How do you cover exposed hydrophobic side chains on a small helical protein while accommodating the polar groups around them? That is the problem posed by this site on the MerR-type helix-turn-helix domain of SkgA, a transcriptional regulator from Caulobacter vibrioides. Phenylalanine, leucine and alanine sit beside glutamine, histidine and aspartate, and our binder, a 123-residue nanobody, has to suit both kinds of surface.

The target sequence: VYTVKQMARLSGVSVRALHHYDAIGLLKPRAVGANGYRYYDRQDLLRLQQILFHRALETPLKDIQAALDQ

The starting nanobody: EVQLLESGGGEVQPGGSLRLSCAASGFTVGTSIMSWYRQAPGKQREWVSTIDTSGKTTYAESVKGRFTISRDNAKNTLYLQMSSLRAEDTAVYYCATMKRSLIGGTIPNTGYWGQGTLVTVKP

Predicted structure:
């Protein structure tokens, strides 16, 4: 289980990017605590790695979503 | 230095098959996320398939069930087996990757691409 700060540290993205991915539905946290803190698991980290790979290759958002929803 | 070299393209009849290869150097295919993309004349480049570091494969809906991505770690080579080819599959096919780890590093806005190999499905 990772907090948003741990996810950012492990992946090299900002906390703001993770919030953006949540807002657009590309990467939803596994759970949101009563305090509003977002929590992620190992599968969420793997999904983030795929998102970042596709972004580095300038893959359109539609195609990223299709790849990740499999 | 990362280098990617696609081969195996050519002309094929509808319903035919081809296997594309992507010989890699400067990094290890078996521990990298690898993808195939294609670009038809006058169209934007589109994603075709990805194989991740665990070996999980994903496909664009337009090729699912017809194309298979795979790798041979001993040859450091990525493959795309294409079957049931259609006219709309005509495109230049590219393999692509990133060299740096996505964990713990800054993600660059660029990746590495091969020069492409042309696949033509004749009418």
């Amino acid at each position: 289980v990772y907090t948003v700060k741990q996810m950012a540290r492990l992946s090299g993205v900002s906390v703001r990017a993770l919030h953006h991915y949540d807002a657009i539905g590309l990467l939803k946290p596994r759970a949101v605590g009563a305090n509003g803190y977002r929590y992620y698991d190992r599968q969420d980290l793997l999904r983030l790695q795929q998102i970042l790979f596709h972004r580095a290759l300038e893959t359109p958002l539609k195609d990223i979503q299709a790849a990740l929803d499999q | 230095e990362v280098q990617l070299l696609e081969s195996g393209g050519g002309e094929v009849q509808p319903g035919g098959s081809l296997r594309l290869s992507c010989a890699a150097s400067g990094f290890t295919v078996g521990t990298s996320i690898m993808s195939w993309y294609r670009q038809a004349p006058g169209k934007q480049r589109e994603w075709v398939s990805t194989i991740d570091t665990s070996g999980k494969t994903t496909y664009a809906e337009s090729v699912k069930g017809r194309f298979t991505i795979s790798r041979d770690n001993a040859k450091n080579t990525l493959y795309l087996q294409m079957s049931s080819l259609r006219a709309e599959d005509t495109a230049v096919y590219y393999c692509a990757t990133m060299k740096r780890s996505l964990i713990g590093g800054t993600i660059p806005n660029t990746g590495y691409w091969g020069q492409g190999t042309l696949v033509t499905v004749k009418p």

Every structure here, and every verdict on whether binding rises, falls or holds, is computed rather than measured. Numbering runs sequentially along each chain, with no antibody scheme.

In the starting model, the binder's Ile33, Ser35 and Met98 gather around target Phe53, while its Tyr37, Ala96 and Trp113 meet target Leu57. Its CDR2 reaches target Ala67 and Gln70. Each mutant is built on the best design so far, called the baseline, and compared with it.

## Mutant 1: K56Y/T110V

Q: The binder's Lys56, in CDR2, hydrogen-bonds to the backbone of target Gln70, and Thr110, in CDR3, grazes target Ala56. Can I order K56Y/T110V without worrying about losing binding?

A: No, binding is predicted to drop. Tyrosine keeps the backbone bond and valine keeps the faint contact. Elsewhere, binder Arg45 bonds to the backbone of target Leu57 and binder Thr106 meets target Ser14, but binder Tyr37 loses its hydrogen bond to target His54. The cost can't be assigned to either replacement.

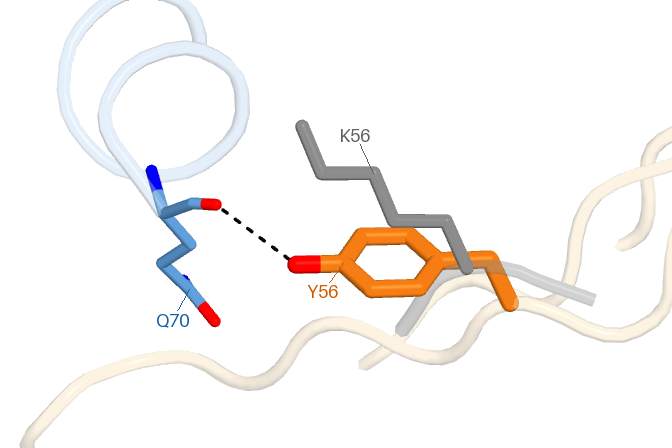
K56Y beside target Gln70, with the old side chain in gray, the new one in orange and the target in blue. Each close-up shows one of several predicted models, with close polar atoms joined by dashes; the text goes by what most predictions agree on, which may be fewer bonds.

## Mutant 2: I33P/L102I

Q: Ile33 in CDR1 rests against target Phe53, while Leu102 in CDR3 has no lasting contact. Does I33P/L102I compromise binding relative to the baseline?

A: No, predicted binding roughly matches it, and the baseline stays. Proline still meets Phe53, while binder Ile102 touches target Ser11 and bonds through its backbone to target Gln49. A salt bridge appears between binder Arg45 and target Glu58, but binder Ser35 and Tyr37 give up contacts, so gains and losses may cancel.

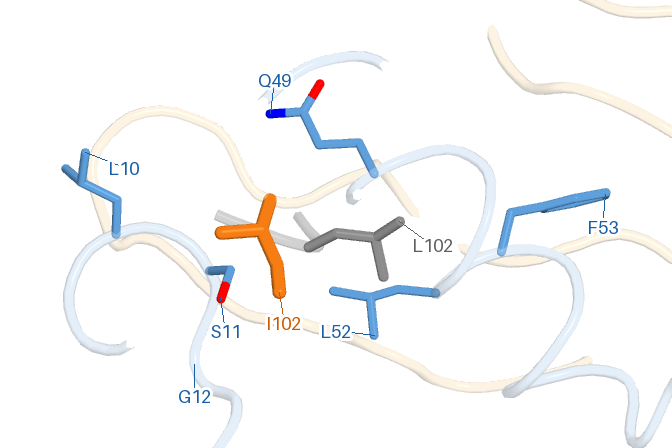
L102I with target residues including Ser11, Gln49, Leu52 and Phe53.

## Mutant 3: M34A/G111M

Q: Met34 in CDR1 just brushes target Phe53, as Gly111 in CDR3 does target Ala56 and Leu57. What is the net effect of M34A/G111M on binding?

A: A predicted net loss. The model finds no reliable placement for the binder, so there are no new contacts to read. Alanine may leave a hollow in the nanobody's core, or methionine may crowd the space beside the target helix.

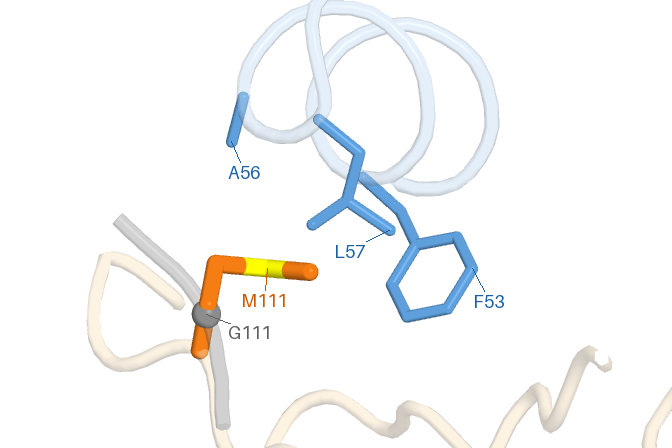
G111M near target Phe53, Ala56 and Leu57, with the old binder overlaid on the new pose.

## Mutant 4: M98W

Q: Met98 in CDR3 lies against target Phe53 and Ala56. I'm worried M98W might wreck binding. Should I be?

A: Yes, binding is predicted to worsen sharply, and no trustworthy pose emerges. Methionine is slim and flexible enough to bend around a neighboring ring. Tryptophan is also hydrophobic, but its broad, rigid indole probably cannot fit the same space.

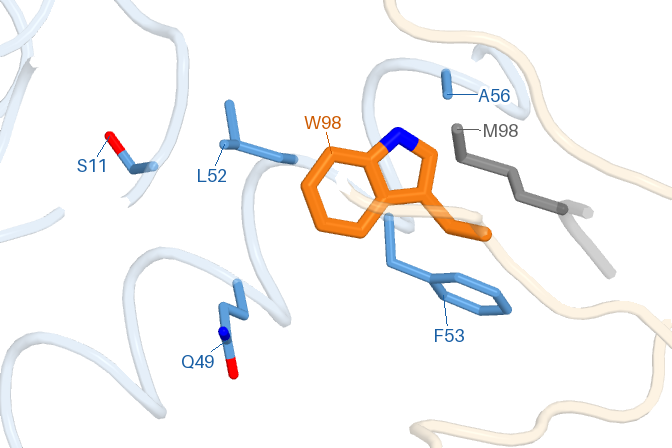
M98W with target residues including Leu52, Phe53 and Ala56.

## Mutant 5: G111D

Q: Binder Gly111 makes only glancing contact with target Ala56 and Leu57. How would G111D change the binder's engagement with the target?

A: It greatly weakens predicted engagement, leaving the pose uncertain. Because this replacement comes alone, it shows that a position with little contact can still matter. There may be no room for a side chain, or the loop may need glycine's backbone freedom. A charge beside hydrophobic residues could add to the penalty.

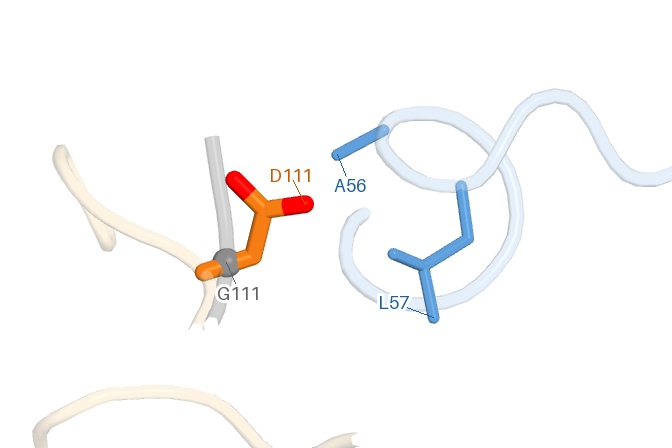
G111D near target Ala56 and Leu57, with the old binder overlaid on the new pose.

## Mutant 6: L102Y

Q: Binder Leu102 has no regular partner on the target. Can I order L102Y without worrying about losing binding?

A: Yes, binding is expected to hold steady, so the baseline is unchanged. Tyrosine finds no partner either, although binder Ile107 gains a backbone-to-backbone hydrogen bond with target Gly12. Position 102 probably has enough open space to take a ring.

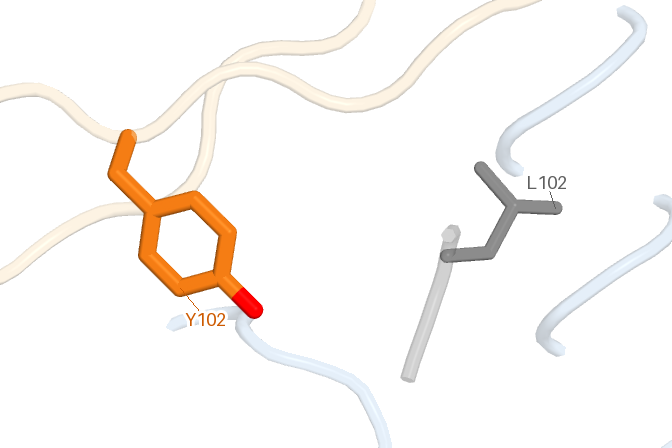
L102Y with the old binder overlaid on the new pose and no target residue close enough to draw.

## Mutant 7: Y59N/G105H

Q: Tyr59 in CDR2 hydrogen-bonds through its backbone to target Gln70, and Gly105 in CDR3 makes no consistent contact. Does Y59N/G105H compromise binding relative to the baseline?

A: Yes, it compromises predicted binding, and the model cannot settle on a pose. Asparagine could make the same backbone bond, but the tyrosine ring may help hold that backbone in place. Losing a flexible glycine from CDR3 is just as plausible a cause.

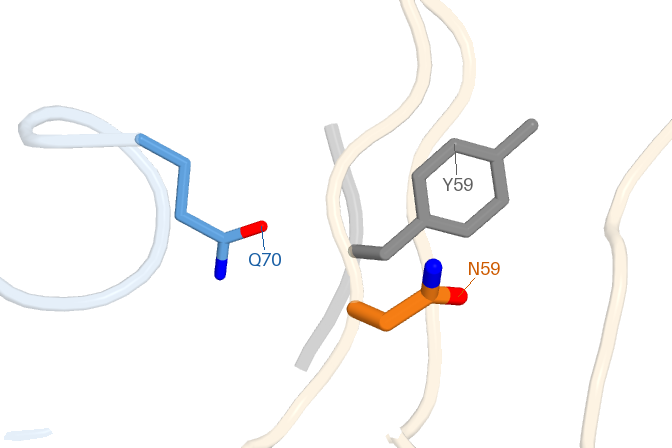
Y59N beside target Gln70.

## Mutant 8: K56H/G111L

Q: Binder Lys56 bonds to the backbone of target Gln70, while binder Gly111 skims target Ala56 and Leu57. What is the net effect of altering the baseline to K56H/G111L?

A: A net loss in computed binding, with no dependable pose. Histidine may contribute, but methionine, aspartate and leucine at binder position 111 have now all accompanied a loss, which suggests a need for glycine.

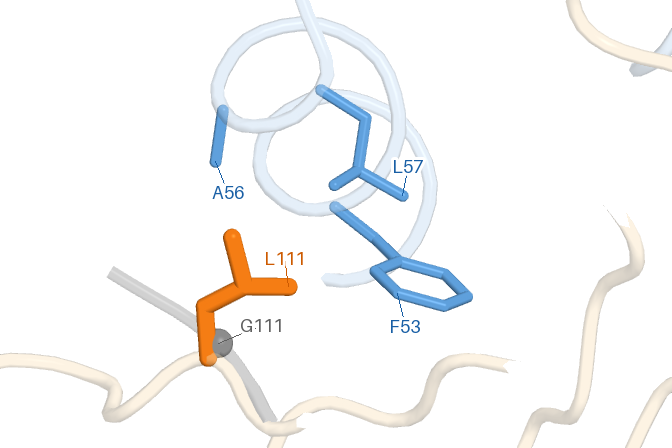
G111L near target Phe53, Ala56 and Leu57, with the old binder overlaid on the new pose.

## Mutant 9: L102D/I103Y

Q: Neither Leu102 nor Ile103 in CDR3 stays in contact with the target. I'm worried L102D/I103Y might wreck binding. Should I be?

A: No, it seems to leave predicted binding alone, and the starting design remains the baseline. Neither new side chain engages the target. Among the shifts elsewhere, binder Asp52 gains a hydrogen bond to target Gln50 and binder Tyr37 loses its packing against target Thr59. Tolerance even of a charge suggests that this stretch faces mostly solvent.

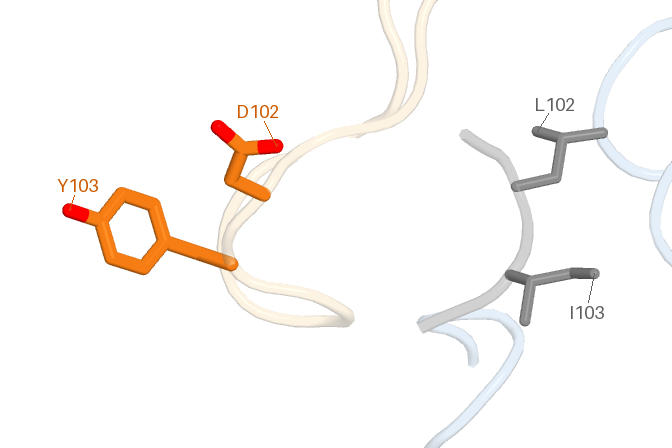
L102D/I103Y with the old binder overlaid on the new pose and no target residue within drawing range.

## Mutant 10: S32N/I33M

Q: In CDR1, Ser32 has no stable contact and Ile33 leans on target Phe53. How would S32N/I33M change the binder's engagement?

A: It strengthens modelled engagement, and this mutant becomes the baseline. Binder Met33 keeps Phe53 and also reaches target Gln50, while binder Asn32 stays unengaged. Methionine's longer, unbranched chain is the likelier explanation, though the pair doesn't isolate it.

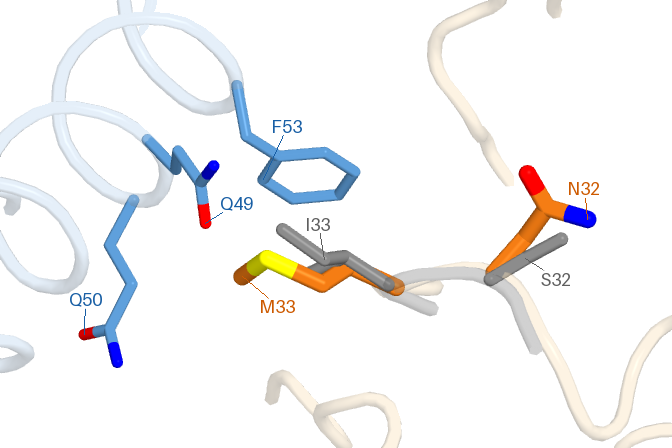
S32N/I33M with target Gln49, Gln50 and Phe53.

## Mutant 11: P108V

Q: Pro108 in CDR3 makes no sustained contact with the target. Can I order P108V without worrying about losing binding?

A: Yes, binding is predicted to improve, and P108V joins the baseline. Valine makes no sustained contact either, so the contacts don't explain the gain. Removing proline's backbone constraint may let the loop settle more comfortably.

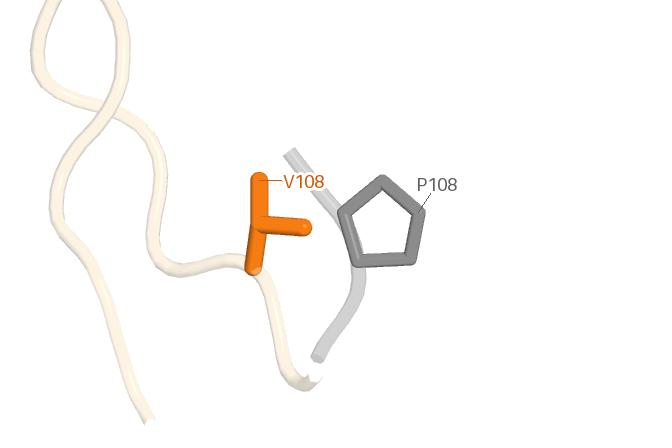
P108V, with no target residue near enough to show.

## Mutant 12: I107P

Q: In the current baseline, Ile107 in CDR3 sits against Gly12 in a target loop. Does I107P compromise binding?

A: No, computed binding is about the same, and the baseline keeps isoleucine. Proline also covers Gly12, suggesting that either nonpolar side chain will serve. Binder Arg45 gains a salt bridge to target Glu58 and binder Asp52 a hydrogen bond to target Gln50, with no evident benefit.

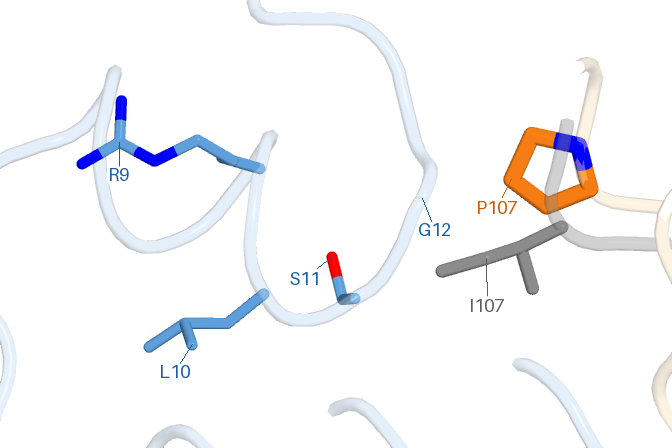
I107P beside target Arg9, Leu10, Ser11 and Gly12.

## Mutant 13: T58F

Q: Thr58 in CDR2 nestles against target Ala67 and Gln70. What is the net effect of T58F on binding?

A: A predicted net loss. Phenylalanine touches Gln70 but no longer Ala67. Binder Lys56 loses its bond to the Gln70 backbone and binder Trp47 parts from target Asp63, although binder Arg45 pairs with target Glu58. The ring is probably too bulky and displaces its neighbors.

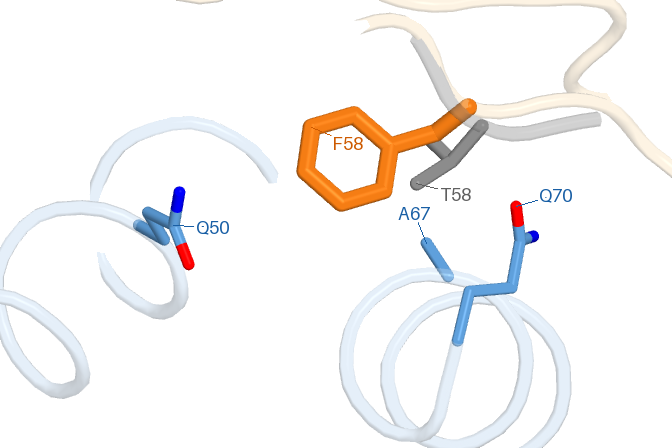
T58F with target Gln50, Ala67 and Gln70.

## Mutant 14: N32S/T53I

Q: Neither Asn32 in CDR1 nor Thr53 in CDR2 holds a contact with the target. I'm worried N32S/T53I might wreck binding. Should I be?

A: No, it is predicted to enhance binding slightly, and both replacements enter the baseline. Neither new residue engages the target, though binder Ile107 now also touches target Ser11, so the effect may be indirect. Position 32 is back to its original serine, which hints that asparagine was not behind the earlier gain.

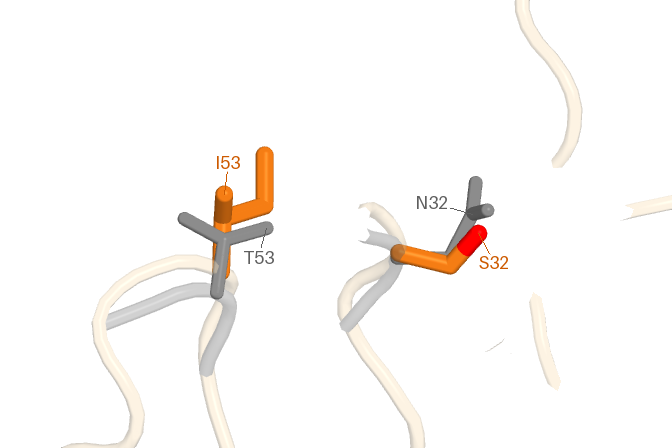
N32S/T53I, with no target residue close enough to draw.

## Mutant 15: N109F

Q: Asn109 in CDR3 lightly touches target Ser11, Leu52 and Ala56. How would N109F change the binder's engagement?

A: It weakens predicted engagement. Phenylalanine does settle against Leu52, but the baseline's hydrogen bond between binder Arg100 and target Gln49 disappears. Making room for the ring may shift the loop at a cost that the hydrophobic contact cannot repay.

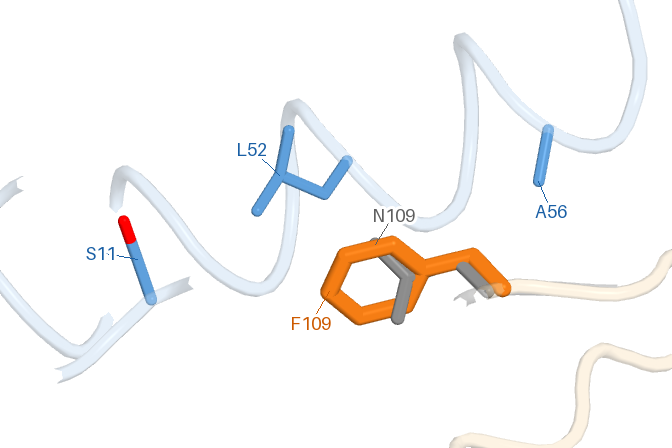
N109F with target Ser11, Leu52 and Ala56.

## Mutant 16: M34V/T97M

Q: Met34 in CDR1 grazes target Phe53, and Thr97 in CDR3 grazes target Phe53 and Leu57. Can I order M34V/T97M without worrying about losing binding?

A: No, expected binding drops steeply. Both positions keep their marginal contacts, but binder Trp47 loses target Thr59 and Asp63. Binder Arg100 trades its hydrogen bond to target Gln49 for one to the backbone of target Leu10. The replaced side chains may support the nanobody's own fold. Both mutants that remove Met34 fare worse, though neither changes it alone.

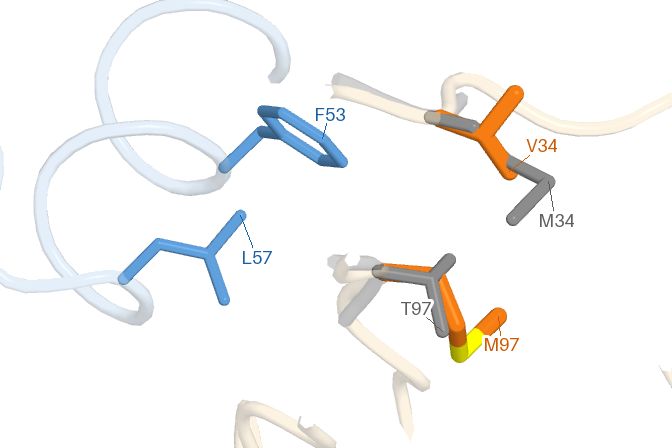
M34V/T97M with target Phe53 and Leu57.

## Mutant 17: T58S

Q: Binder Thr58 contacts target Ala67 and Gln70. Does T58S compromise binding relative to the baseline?

A: No, the predictions are about level, and threonine stays. Serine keeps both contacts, while binder Asp52 and Arg100 add hydrogen bonds to target Gln50 and the Leu10 backbone, respectively. Taken with T58F, this suggests that small size matters more here than threonine's methyl group.

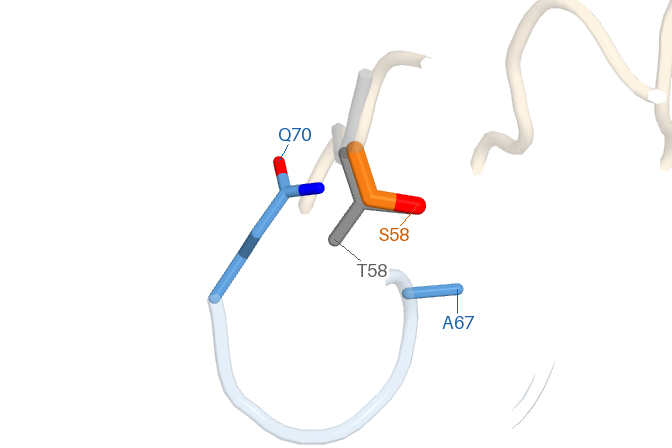
T58S beside target Ala67 and Gln70.

## The resulting design

The best design overall is mutant 14, which differs from the start by I33M/T53I/P108V. Its predicted binding is far better than the starting nanobody's, and its interface is modelled with moderate confidence.

Its sequence: EVQLLESGGGEVQPGGSLRLSCAASGFTVGTSMMSWYRQAPGKQREWVSTIDISGKTTYAESVKGRFTISRDNAKNTLYLQMSSLRAEDTAVYYCATMKRSLIGGTIVNTGYWGQGTLVTVKP

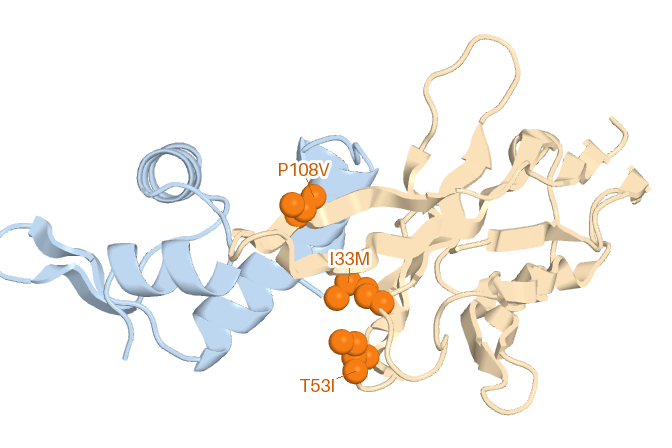
The whole final complex, with the target in pale blue, the binder in pale orange and the side chains that differ from the start as orange spheres.

## What this target wants

The predictions favor a close, largely hydrophobic fit around target Phe53 and Leu57. The binder's flexible Met33 and Met98 and small Ser35 cover the phenylalanine, while its aromatic Tyr37 and Trp113 and compact Ala96 cover the leucine. The broad ring of binder Trp47 extends the interface across target His54, Thr59, Asp63 and Ala67.

Around that center, the model places hydrogen bonds from binder Tyr37 to target Thr59, from binder Arg100 to target Gln49, and from binder Lys56 and the Tyr59 backbone to target Gln70. Binder position 58 is best kept small, as threonine or serine, and either isoleucine or proline at 107 covers target Gly12. Away from the contacts, the predictions favor valine over proline at binder position 108 and, more tentatively, isoleucine at 53, while 102 accepts varied chemistry.

On the binder, they argue against tryptophan at 98, phenylalanine at 58 or 109, replacing Gly111, and combining M34V with T97M. Although the center of this site is hydrophobic, it appears to reward side chains that fit the available space more than extra hydrophobic bulk.